The target is a thioredoxin-like fold domain-containing protein from Rhodobacterales.

Target sequence: MRILLKSLTFFTLALFLSSNFLNAADKFNLIYVEQQGCIYCEIWDEELSAIYPKTDEGNFAPLVRVDISEYEEKIEFVNPVVFTPTFILTKNLREIARIEGYIGDDLFWGMLEVVLKRETNFDEDLIKVNE

Starting antibody Fv, heavy chain (HC) and light chain (LC), each numbered sequentially from its first residue: VH: DVQLQESGPSLVKPSQTLSLTCSVTGDSKKVTGASWIRKFPGNRLEYMGYVLRSGKTNYNPSLKSRISITRDTSKNQYYLDLNSVTTEDTATYYCANPFFEYWGQGTLVTVSA VL: DIVLTQSPATLSVTPGNSVSLSCRASQSVNNFLHWYQQKSHESPRLLIKYATILESGIPSRFRGRGRGTRFRLSINSVETEDFGMYFCQQPANNTITFGGGTKLEIK

Co-folded model of the target and the binder:
Amino acid sequence: MRILLKSLTFFTLALFLSSNFLNAADKFNLIYVEQQGCIYCEIWDEELSAIYPKTDEGNFAPLVRVDISEYEEKIEFVNPVVFTPTFILTKNLREIARIEGYIGDDLFWGMLEVVLKRETNFDEDLIKVNE
Amino acid sequence: DVQLQESGPSLVKPSQTLSLTCSVTGDSKKVTGASWIRKFPGNRLEYMGYVLRSGKTNYNPSLKSRISITRDTSKNQYYLDLNSVTTEDTATYYCANPFFEYWGQGTLVTVSA
Amino acid sequence: DIVLTQSPATLSVTPGNSVSLSCRASQSVNNFLHWYQQKSHESPRLLIKYATILESGIPSRFRGRGRGTRFRLSINSVETEDFGMYFCQQPANNTITFGGGTKLEIK
Repeated sequence: MRILLKSLTFFTLALFLSSNFLNAADKFNLIYVEQQGCIYCEIWDEELSAIYPKTDEGNFAPLVRVDISEYEEKIEFVNPVVFTPTFILTKNLREIARIEGYIGDDLFWGMLEVVLKRETNFDEDLIKVNE
Repeated sequence: DVQLQESGPSLVKPSQTLSLTCSVTGDSKKVTGASWIRKFPGNRLEYMGYVLRSGKTNYNPSLKSRISITRDTSKNQYYLDLNSVTTEDTATYYCANPFFEYWGQGTLVTVSA
Repeated sequence: DIVLTQSPATLSVTPGNSVSLSCRASQSVNNFLHWYQQKSHESPRLLIKYATILESGIPSRFRGRGRGTRFRLSINSVETEDFGMYFCQQPANNTITFGGGTKLEIK
């Protein structure tokens, strides 16, 4: 009875520490800064809004929508956002890269791939998962 | 490759409705909507409006009372209707994708009695 | 509406010389300004997107610069195929407008 209880307590503490270690992993987001009447925001929504969350990029950096007039107080931007759409890559709510504008899906994915490869471990995690 | 082509009448009488069709061929998946642009005598370009594959539209405010842009996704066709035309509507009409990367060849429409 | 004013209206040049075309916006459009070429009896062709990005297949003698309200299109060593109309265009906010154009013609 006492030995089993001590083993259970030790085992539960180890699981708790493992959960806390996993929760300390970096969290990435893509902040999509938009506004009403933004023509190229409407086009991005038409072409990519349903697709993005289903991609490896979207799973790695989930989309967060903000209106240009309503900044999230917890998000640290390097510079003010003055145009829409603007996509801000954040690491733990701090801006680490930005993509200003949307002029088609090929350029969007290409620019996103560049910033993910440069600023994060996205390619390393993707290779491990696919192998 | 994406190709856009305008079709419709080359002559329309005043007070009638101008109706044009934009047909998209080739890699039509790259075309998620259509914009209409016209060029007046004297080389001035005017954006008229767009429609997206979802049916969402945007119209130039100067035309909003007279314009309708629609589409048929099963035919890869986009349509311009401009009501109550006058001789001031004489222009070459173009369709393009929403980013203005791919343009049709243009069709001259003359409004004359 | 954002007004785009292009100057000069006409520019005469001998092939081999370089030119610079101006586009001025009535309000800031940041870098949301595109340049088009339209030759006689042809459709407009996209040259420069977002003020500075050369479209695929466009010769490197074309260069765009500017931000905010003042933009320029430069053509180094003009070739005979470059003559025609040049338009700037902005899609900022909820409107799309074109400039009045610059005609590039042989001297």

The structures and the binding effects described here were all computed; none was measured.

The first mutant carried four substitutions: HC Y50D, HC L52I, HC F99T and LC P91A. It was predicted to be strongly deleterious, and the starting design remained the reference. There, HC F99 packed against target residues Y40, I43, Y102, I103 and G104, while HC Y50 packed on I39 and hydrogen-bonded to E42. HC L52 lay against E46 and LC P91 against Y40. The mutant's complex could not be modelled reliably, so its new contacts are unknown. One plausible factor is that threonine, small and without a ring, could not replace the broad aromatic surface of F99. The four effects cannot be separated.

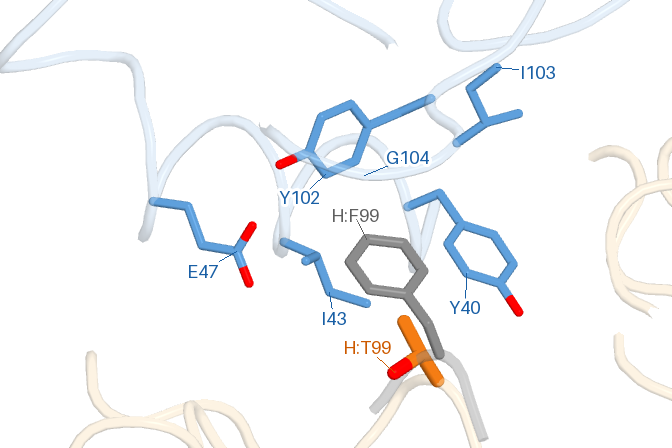
HC F99T near target residues Y40, I43, E47, Y102, I103 and G104, with the old side chain in gray, the new one in orange and the target in blue. Throughout, dashed lines are the polar contacts of just the one model drawn; the discussion ignores those that don't recur across predictions.

The next mutant combined HC Y50E, HC L52R, HC K56R and LC Y50D, and it scored far below the reference, which again stayed in place. In the reference, HC K56 packed on target E42, and LC Y50 packed on G101, Y102 and I103 while its side chain hydrogen-bonded to the backbone of Y102. HC Y50 and HC L52 made the contacts already described. No dependable model showed where the new side chains went. A charged residue at HC 50 probably suited the greasy surface of I39 poorly. Two arginines facing an acidic patch did not rescue the group.

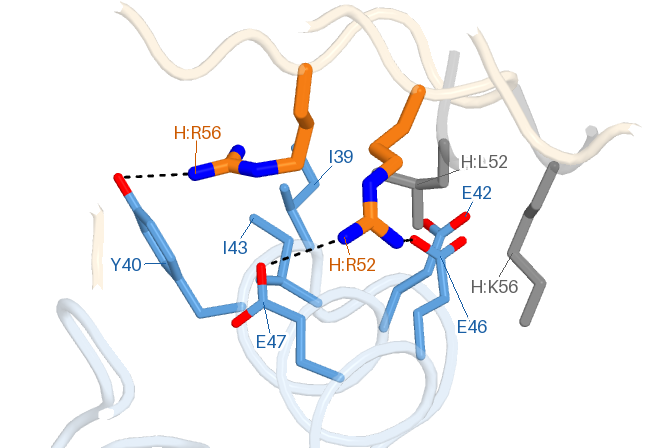
HC L52R and HC K56R beside target residues I39, Y40, E42, I43, E46 and E47.

HC F99S, LC F32P, LC P91L and LC I96F were then tried together. The predicted effect was negative, though less severe than in the first two mutants, and the reference did not change. Two aromatic side chains were removed: HC F99, with its wide contact around Y40 and I103, and LC F32, which had packed on target F83, T84 and G101. LC I96 had touched I39. With the mutant's pose uncertain, its replacement contacts could not be read. Serine at HC 99, like threonine before it, offered little surface for packing, which may have contributed.

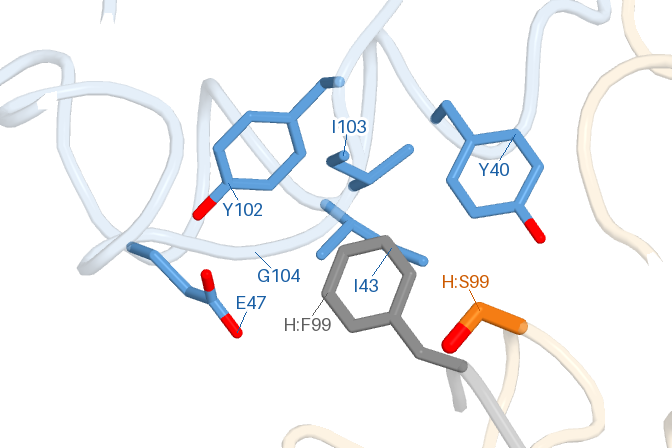
HC F99S near target residues Y40, I43, E47, Y102, I103 and G104.

A smaller change followed on the light chain: LC P91I with LC N93S. This mutant was predicted to be beneficial and became the new reference. I91 kept the packing on target Y40 that P91 had provided, whereas S93 gave up the faint contacts of N93 with Q35, G37, C38 and I39. Elsewhere, the backbone of HC P98 gained a hydrogen bond to Y40, and the side chain of LC N94 gained one to the backbone of Q36. Against that, HC T32 lost its contacts with E47, and HC Y50 its hydrogen bond to E42. With gains and losses this mixed, the contacts do not settle why the pair scored higher.

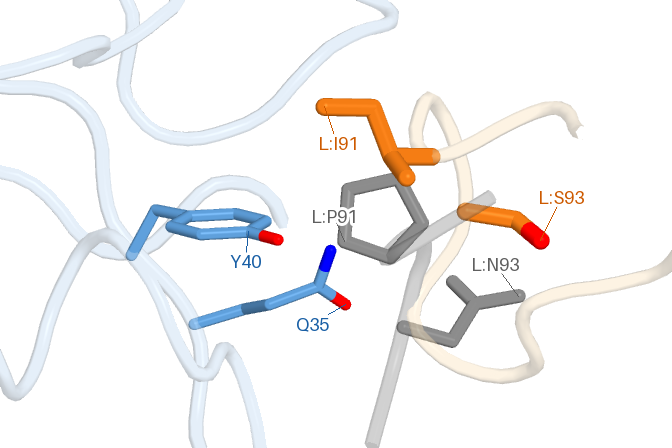
LC P91I and LC N93S near target residues Q35 and Y40.

HC F100V and LC Y50N made up the next mutant, which was expected to reduce affinity sharply; the reference was kept. HC F100 had only grazed target Y40, but LC Y50 had packed on I103. No credible pose was available for the mutant. Asparagine is smaller and more polar than tyrosine, so it probably covered the hydrophobic I103 less well, although the share owed to F100V is unknown.

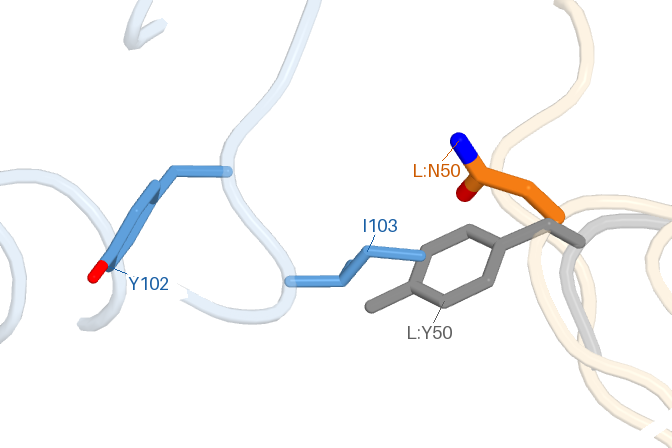
LC Y50N near target residues Y102 and I103.

Four substitutions came next: HC Y50P, HC N58Q, LC F32Y and LC Y50F. The mutant scored below the reference and was not carried forward. This time the model was readable, and several contacts looked favorable. LC Y32 kept the packing on target F83, E100 and G101 and added side-chain hydrogen bonds to the backbone of E100 and G101. LC F50 still packed on I103 and reached L107. HC P50 still touched I39. However, HC Q58 lost N58's hydrogen bond to the backbone of G37, HC L52 moved off E46, and LC I91 no longer packed on Y40. These losses may have outweighed the gains, but no single substitution can be blamed.

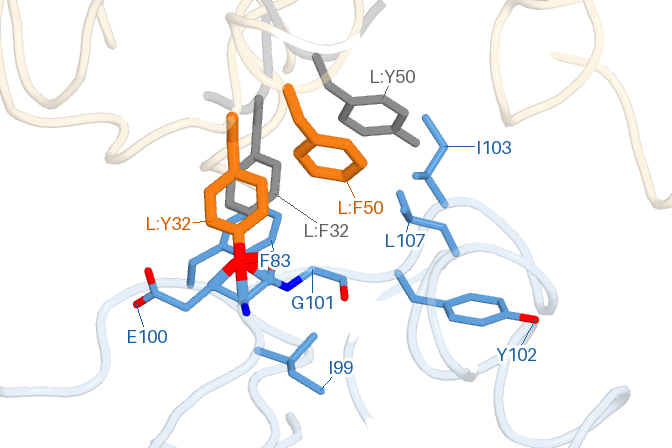
LC F32Y and LC Y50F among target residues F83, I99, E100, G101, Y102, I103 and L107.

The pair HC Y50R and HC L52F was predicted to be severely damaging, leaving the reference as it was. HC Y50 had packed on target I39, and HC L52 had nestled against E42, I43 and E46. The mutant's own arrangement could not be modelled with confidence. Arginine could in principle attract the nearby acids, yet it also set a charge against I39, as the acidic residues at HC 50 had done; that shared feature may explain part of the damage.

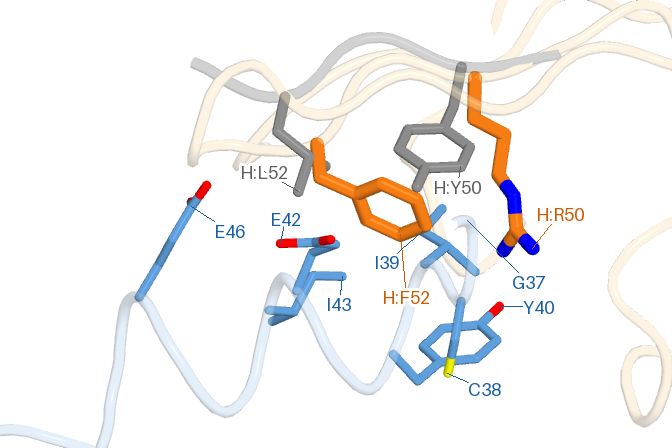
HC Y50R and HC L52F laid onto the earlier design's pose, with target residues G37, C38, I39, Y40, E42, I43 and E46.

HC Y50F was then paired with LC I91Y. The predicted effect was negative, and the reference stood. On paper, both new rings did well: HC F50 packed on target I39 and I43, and LC Y91 on Y40 and I103. HC T32 also regained its contacts with E47. Meanwhile, HC K56 left E42, the backbone of HC P98 lost its hydrogen bond to Y40, and LC N94 lost its own to the backbone of Q36. The larger side chains may have shifted the surrounding contacts, but the model does not prove it.

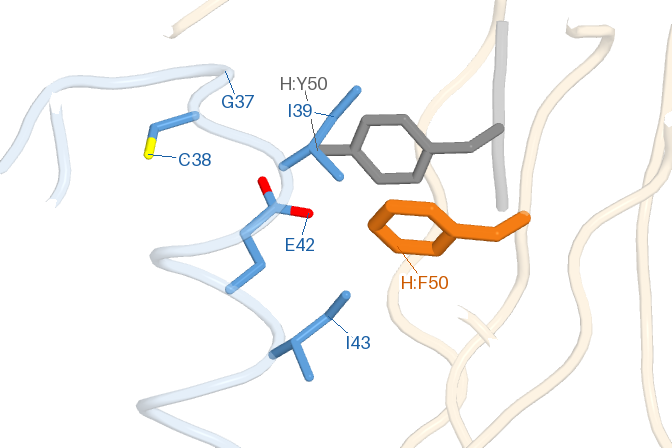
HC Y50F near target residues G37, C38, I39, E42 and I43.

HC K29S, HC P98Q, LC N31K and LC T52D formed the next mutant. It was expected to enhance affinity and became the new reference. Three of the four positions had no steady contact with the target before or after. The exception was HC 98, where glutamine kept the packing on I43 and the backbone hydrogen bond to Y40, and its side chain added a hydrogen bond to E47. HC T32 also regained its packing and hydrogen bond at E47, and HC Y50 its hydrogen bond to E42. Glutamine's polar side chain suits an acidic neighbor, a likely contributor, though the other three changes were never tested apart.

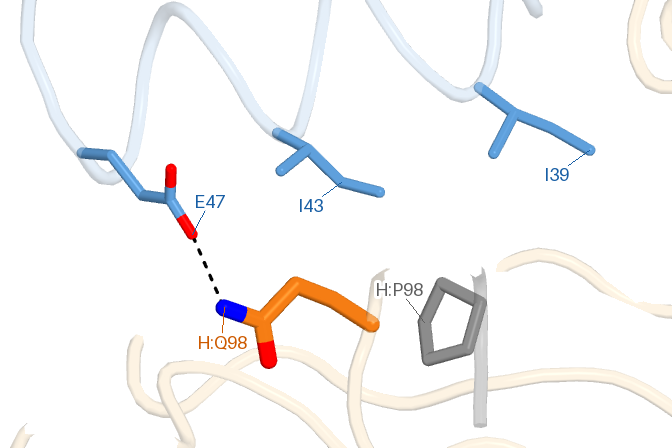
HC P98Q near target residues I39, I43 and E47.

HC T32H and LC S93I were tested next, and this mutant scored far below the reference, which was retained. The listed contacts hardly account for so large a drop. H32 kept both the hydrogen bond and the packing that T32 had made with target E47, and LC S93 had only brushed I39. LC Y50 even gained a side-chain hydrogen bond to the backbone of Y102. The visible losses were modest: HC N58 no longer packed on I39, nor LC I53 on L107. The cause remains open.

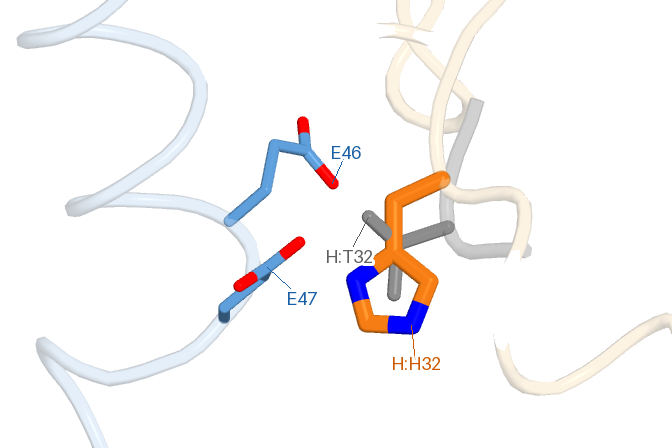
HC T32H near target residues E46 and E47.

LC V29F and LC N30I were predicted to be deleterious together, so the reference carried on. LC N30 had packed on target F83 and hydrogen-bonded to E100; I30 did neither. LC V29 had made only marginal contact with F83, and F29 made none. The salt bridge from LC R67 to E100 and the packing of LC A92 on F83 also vanished. Isoleucine cannot form a side-chain hydrogen bond, so losing the polar link to E100 is a reasonable partial explanation.

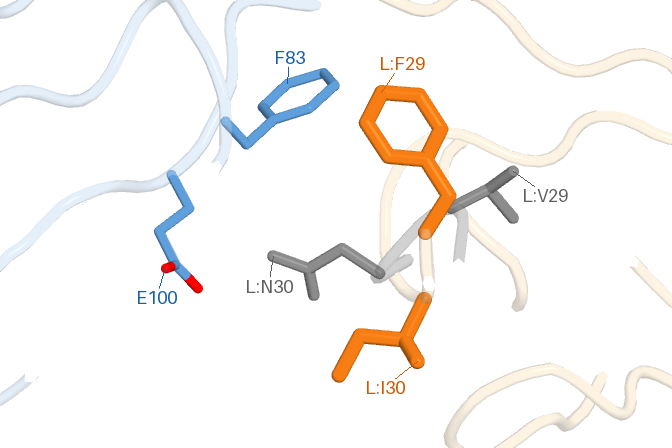
LC V29F and LC N30I near target residues F83 and E100.

Another mutant joined HC L52I, HC R53L, HC N58S and LC Y50L. It scored below the reference and was set aside. HC L52 had packed on target E42, I43 and E46, but I52 reached only E42. HC S58 lost the contact of N58 with I39. LC L50 kept its packing on I103 but not the hydrogen bond Y50 had made to the backbone of E100, which leucine's nonpolar side chain cannot form. HC residue 53 stayed at the edge of E46 either way. The lower score fits this general thinning of contacts, without singling out one position.

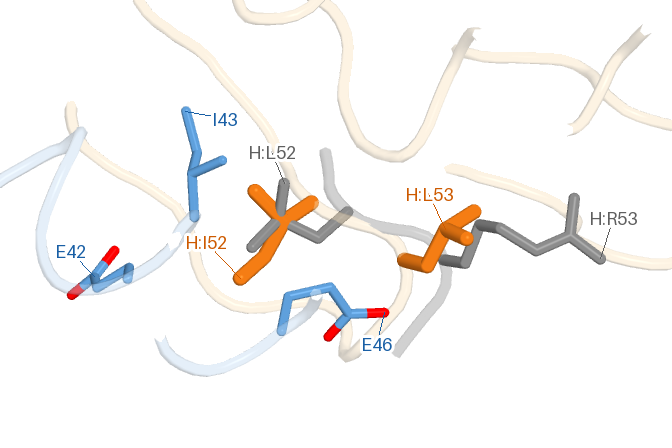
HC L52I and HC R53L near target residues E42, I43 and E46.

HC Y50L with LC V29G was predicted to be neutral, and the reference was left unchanged. HC L50 only skimmed target I39 and lost the hydrogen bond of Y50 to E42. LC N30 and LC A92 both came away from F83. In return, HC K56 formed a salt bridge with E42, and LC S93 gained hydrogen bonds to the backbones of I39 and T84. The new salt bridge may have offset the lost tyrosine contact at E42.

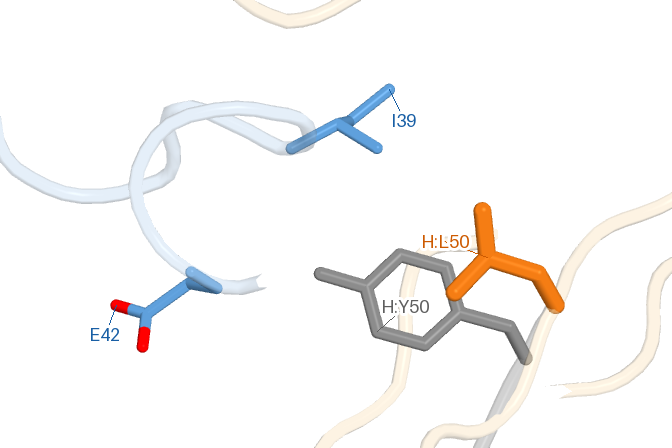
HC Y50L near target residues I39 and E42.

The last mutant combined HC R53K, HC N58R, HC Q98P and HC F99H. It was predicted to be advantageous and replaced the reference. R58 packed on target G37 and E42 and formed a salt bridge with E42, whereas N58 had packed on I39. H99 kept packing on Y40, Y102, I103 and G104 and hydrogen-bonded to E47, though it gave up packing on I43. The return to P98 removed glutamine's hydrogen bond to E47 but preserved the backbone bond to Y40 and the packing on I43. K53, like R53, barely met E46. The pairing of opposite charges at R58 and E42 is a likely contributor, but the four substitutions were not separated.

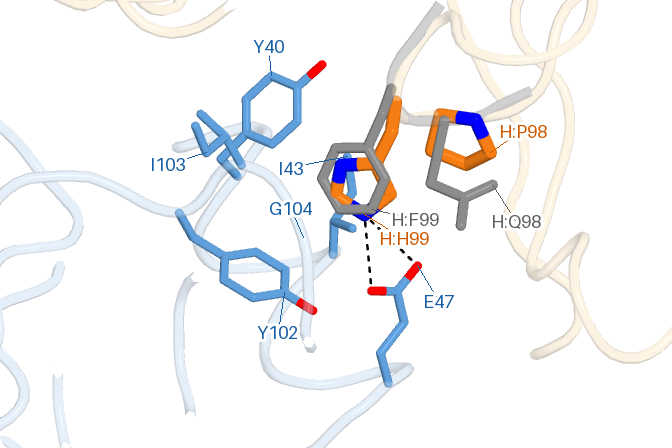
HC F99H and HC Q98P near target residues Y40, I43, E47, Y102, I103 and G104.

This last mutant was the best design overall, predicted to be far better than the starting antibody.

Final design: VH: DVQLQESGPSLVKPSQTLSLTCSVTGDSSKVTGASWIRKFPGNRLEYMGYVLKSGKTRYNPSLKSRISITRDTSKNQYYLDLNSVTTEDTATYYCANPHFEYWGQGTLVTVSA VL: DIVLTQSPATLSVTPGNSVSLSCRASQSVNKFLHWYQQKSHESPRLLIKYADILESGIPSRFRGRGRGTRFRLSINSVETEDFGMYFCQQIASNTITFGGGTKLEIK

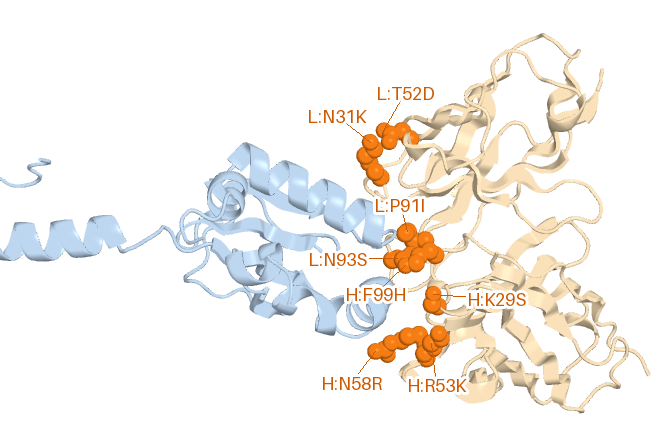
The whole final complex, with the target in pale blue, the antibody in pale orange and the side chains that differ from the start as orange spheres.

Taken together, the predictions favor a binder that covers the target's hydrophobic spots while answering its acids with polar or positive groups. At HC 50, tyrosine served both I39 and E42; leucine was tolerated alongside LC V29G, while every mutant with a charged residue there fell far behind. HC L52 is best kept, since mutants with isoleucine, arginine or phenylalanine all scored lower. HC 99 seems to need a ring against Y40, Y102 and I103: histidine appeared in a winning group, threonine and serine only in losing ones.

Near E42, arginine at HC 58 looks promising, whereas glutamine and serine there came with losses. At HC 98, both proline and glutamine were acceptable, each holding Y40 through the backbone. HC T32 is safer left alone, even though the contacts do not show why histidine fared so badly.

On the light chain, the predictions favor Y50 for I103, F32 for F83 and G101, and polar N30 for F83 and E100. At LC 91, isoleucine against Y40 did best, while alanine, leucine and tyrosine appeared only in losing groups. The main things to avoid are charge against I39, small side chains at HC 99 and loss of the polar contacts to E42, E47 and E100. Because most substitutions were tested in groups, these are preferences to test singly, not settled rules.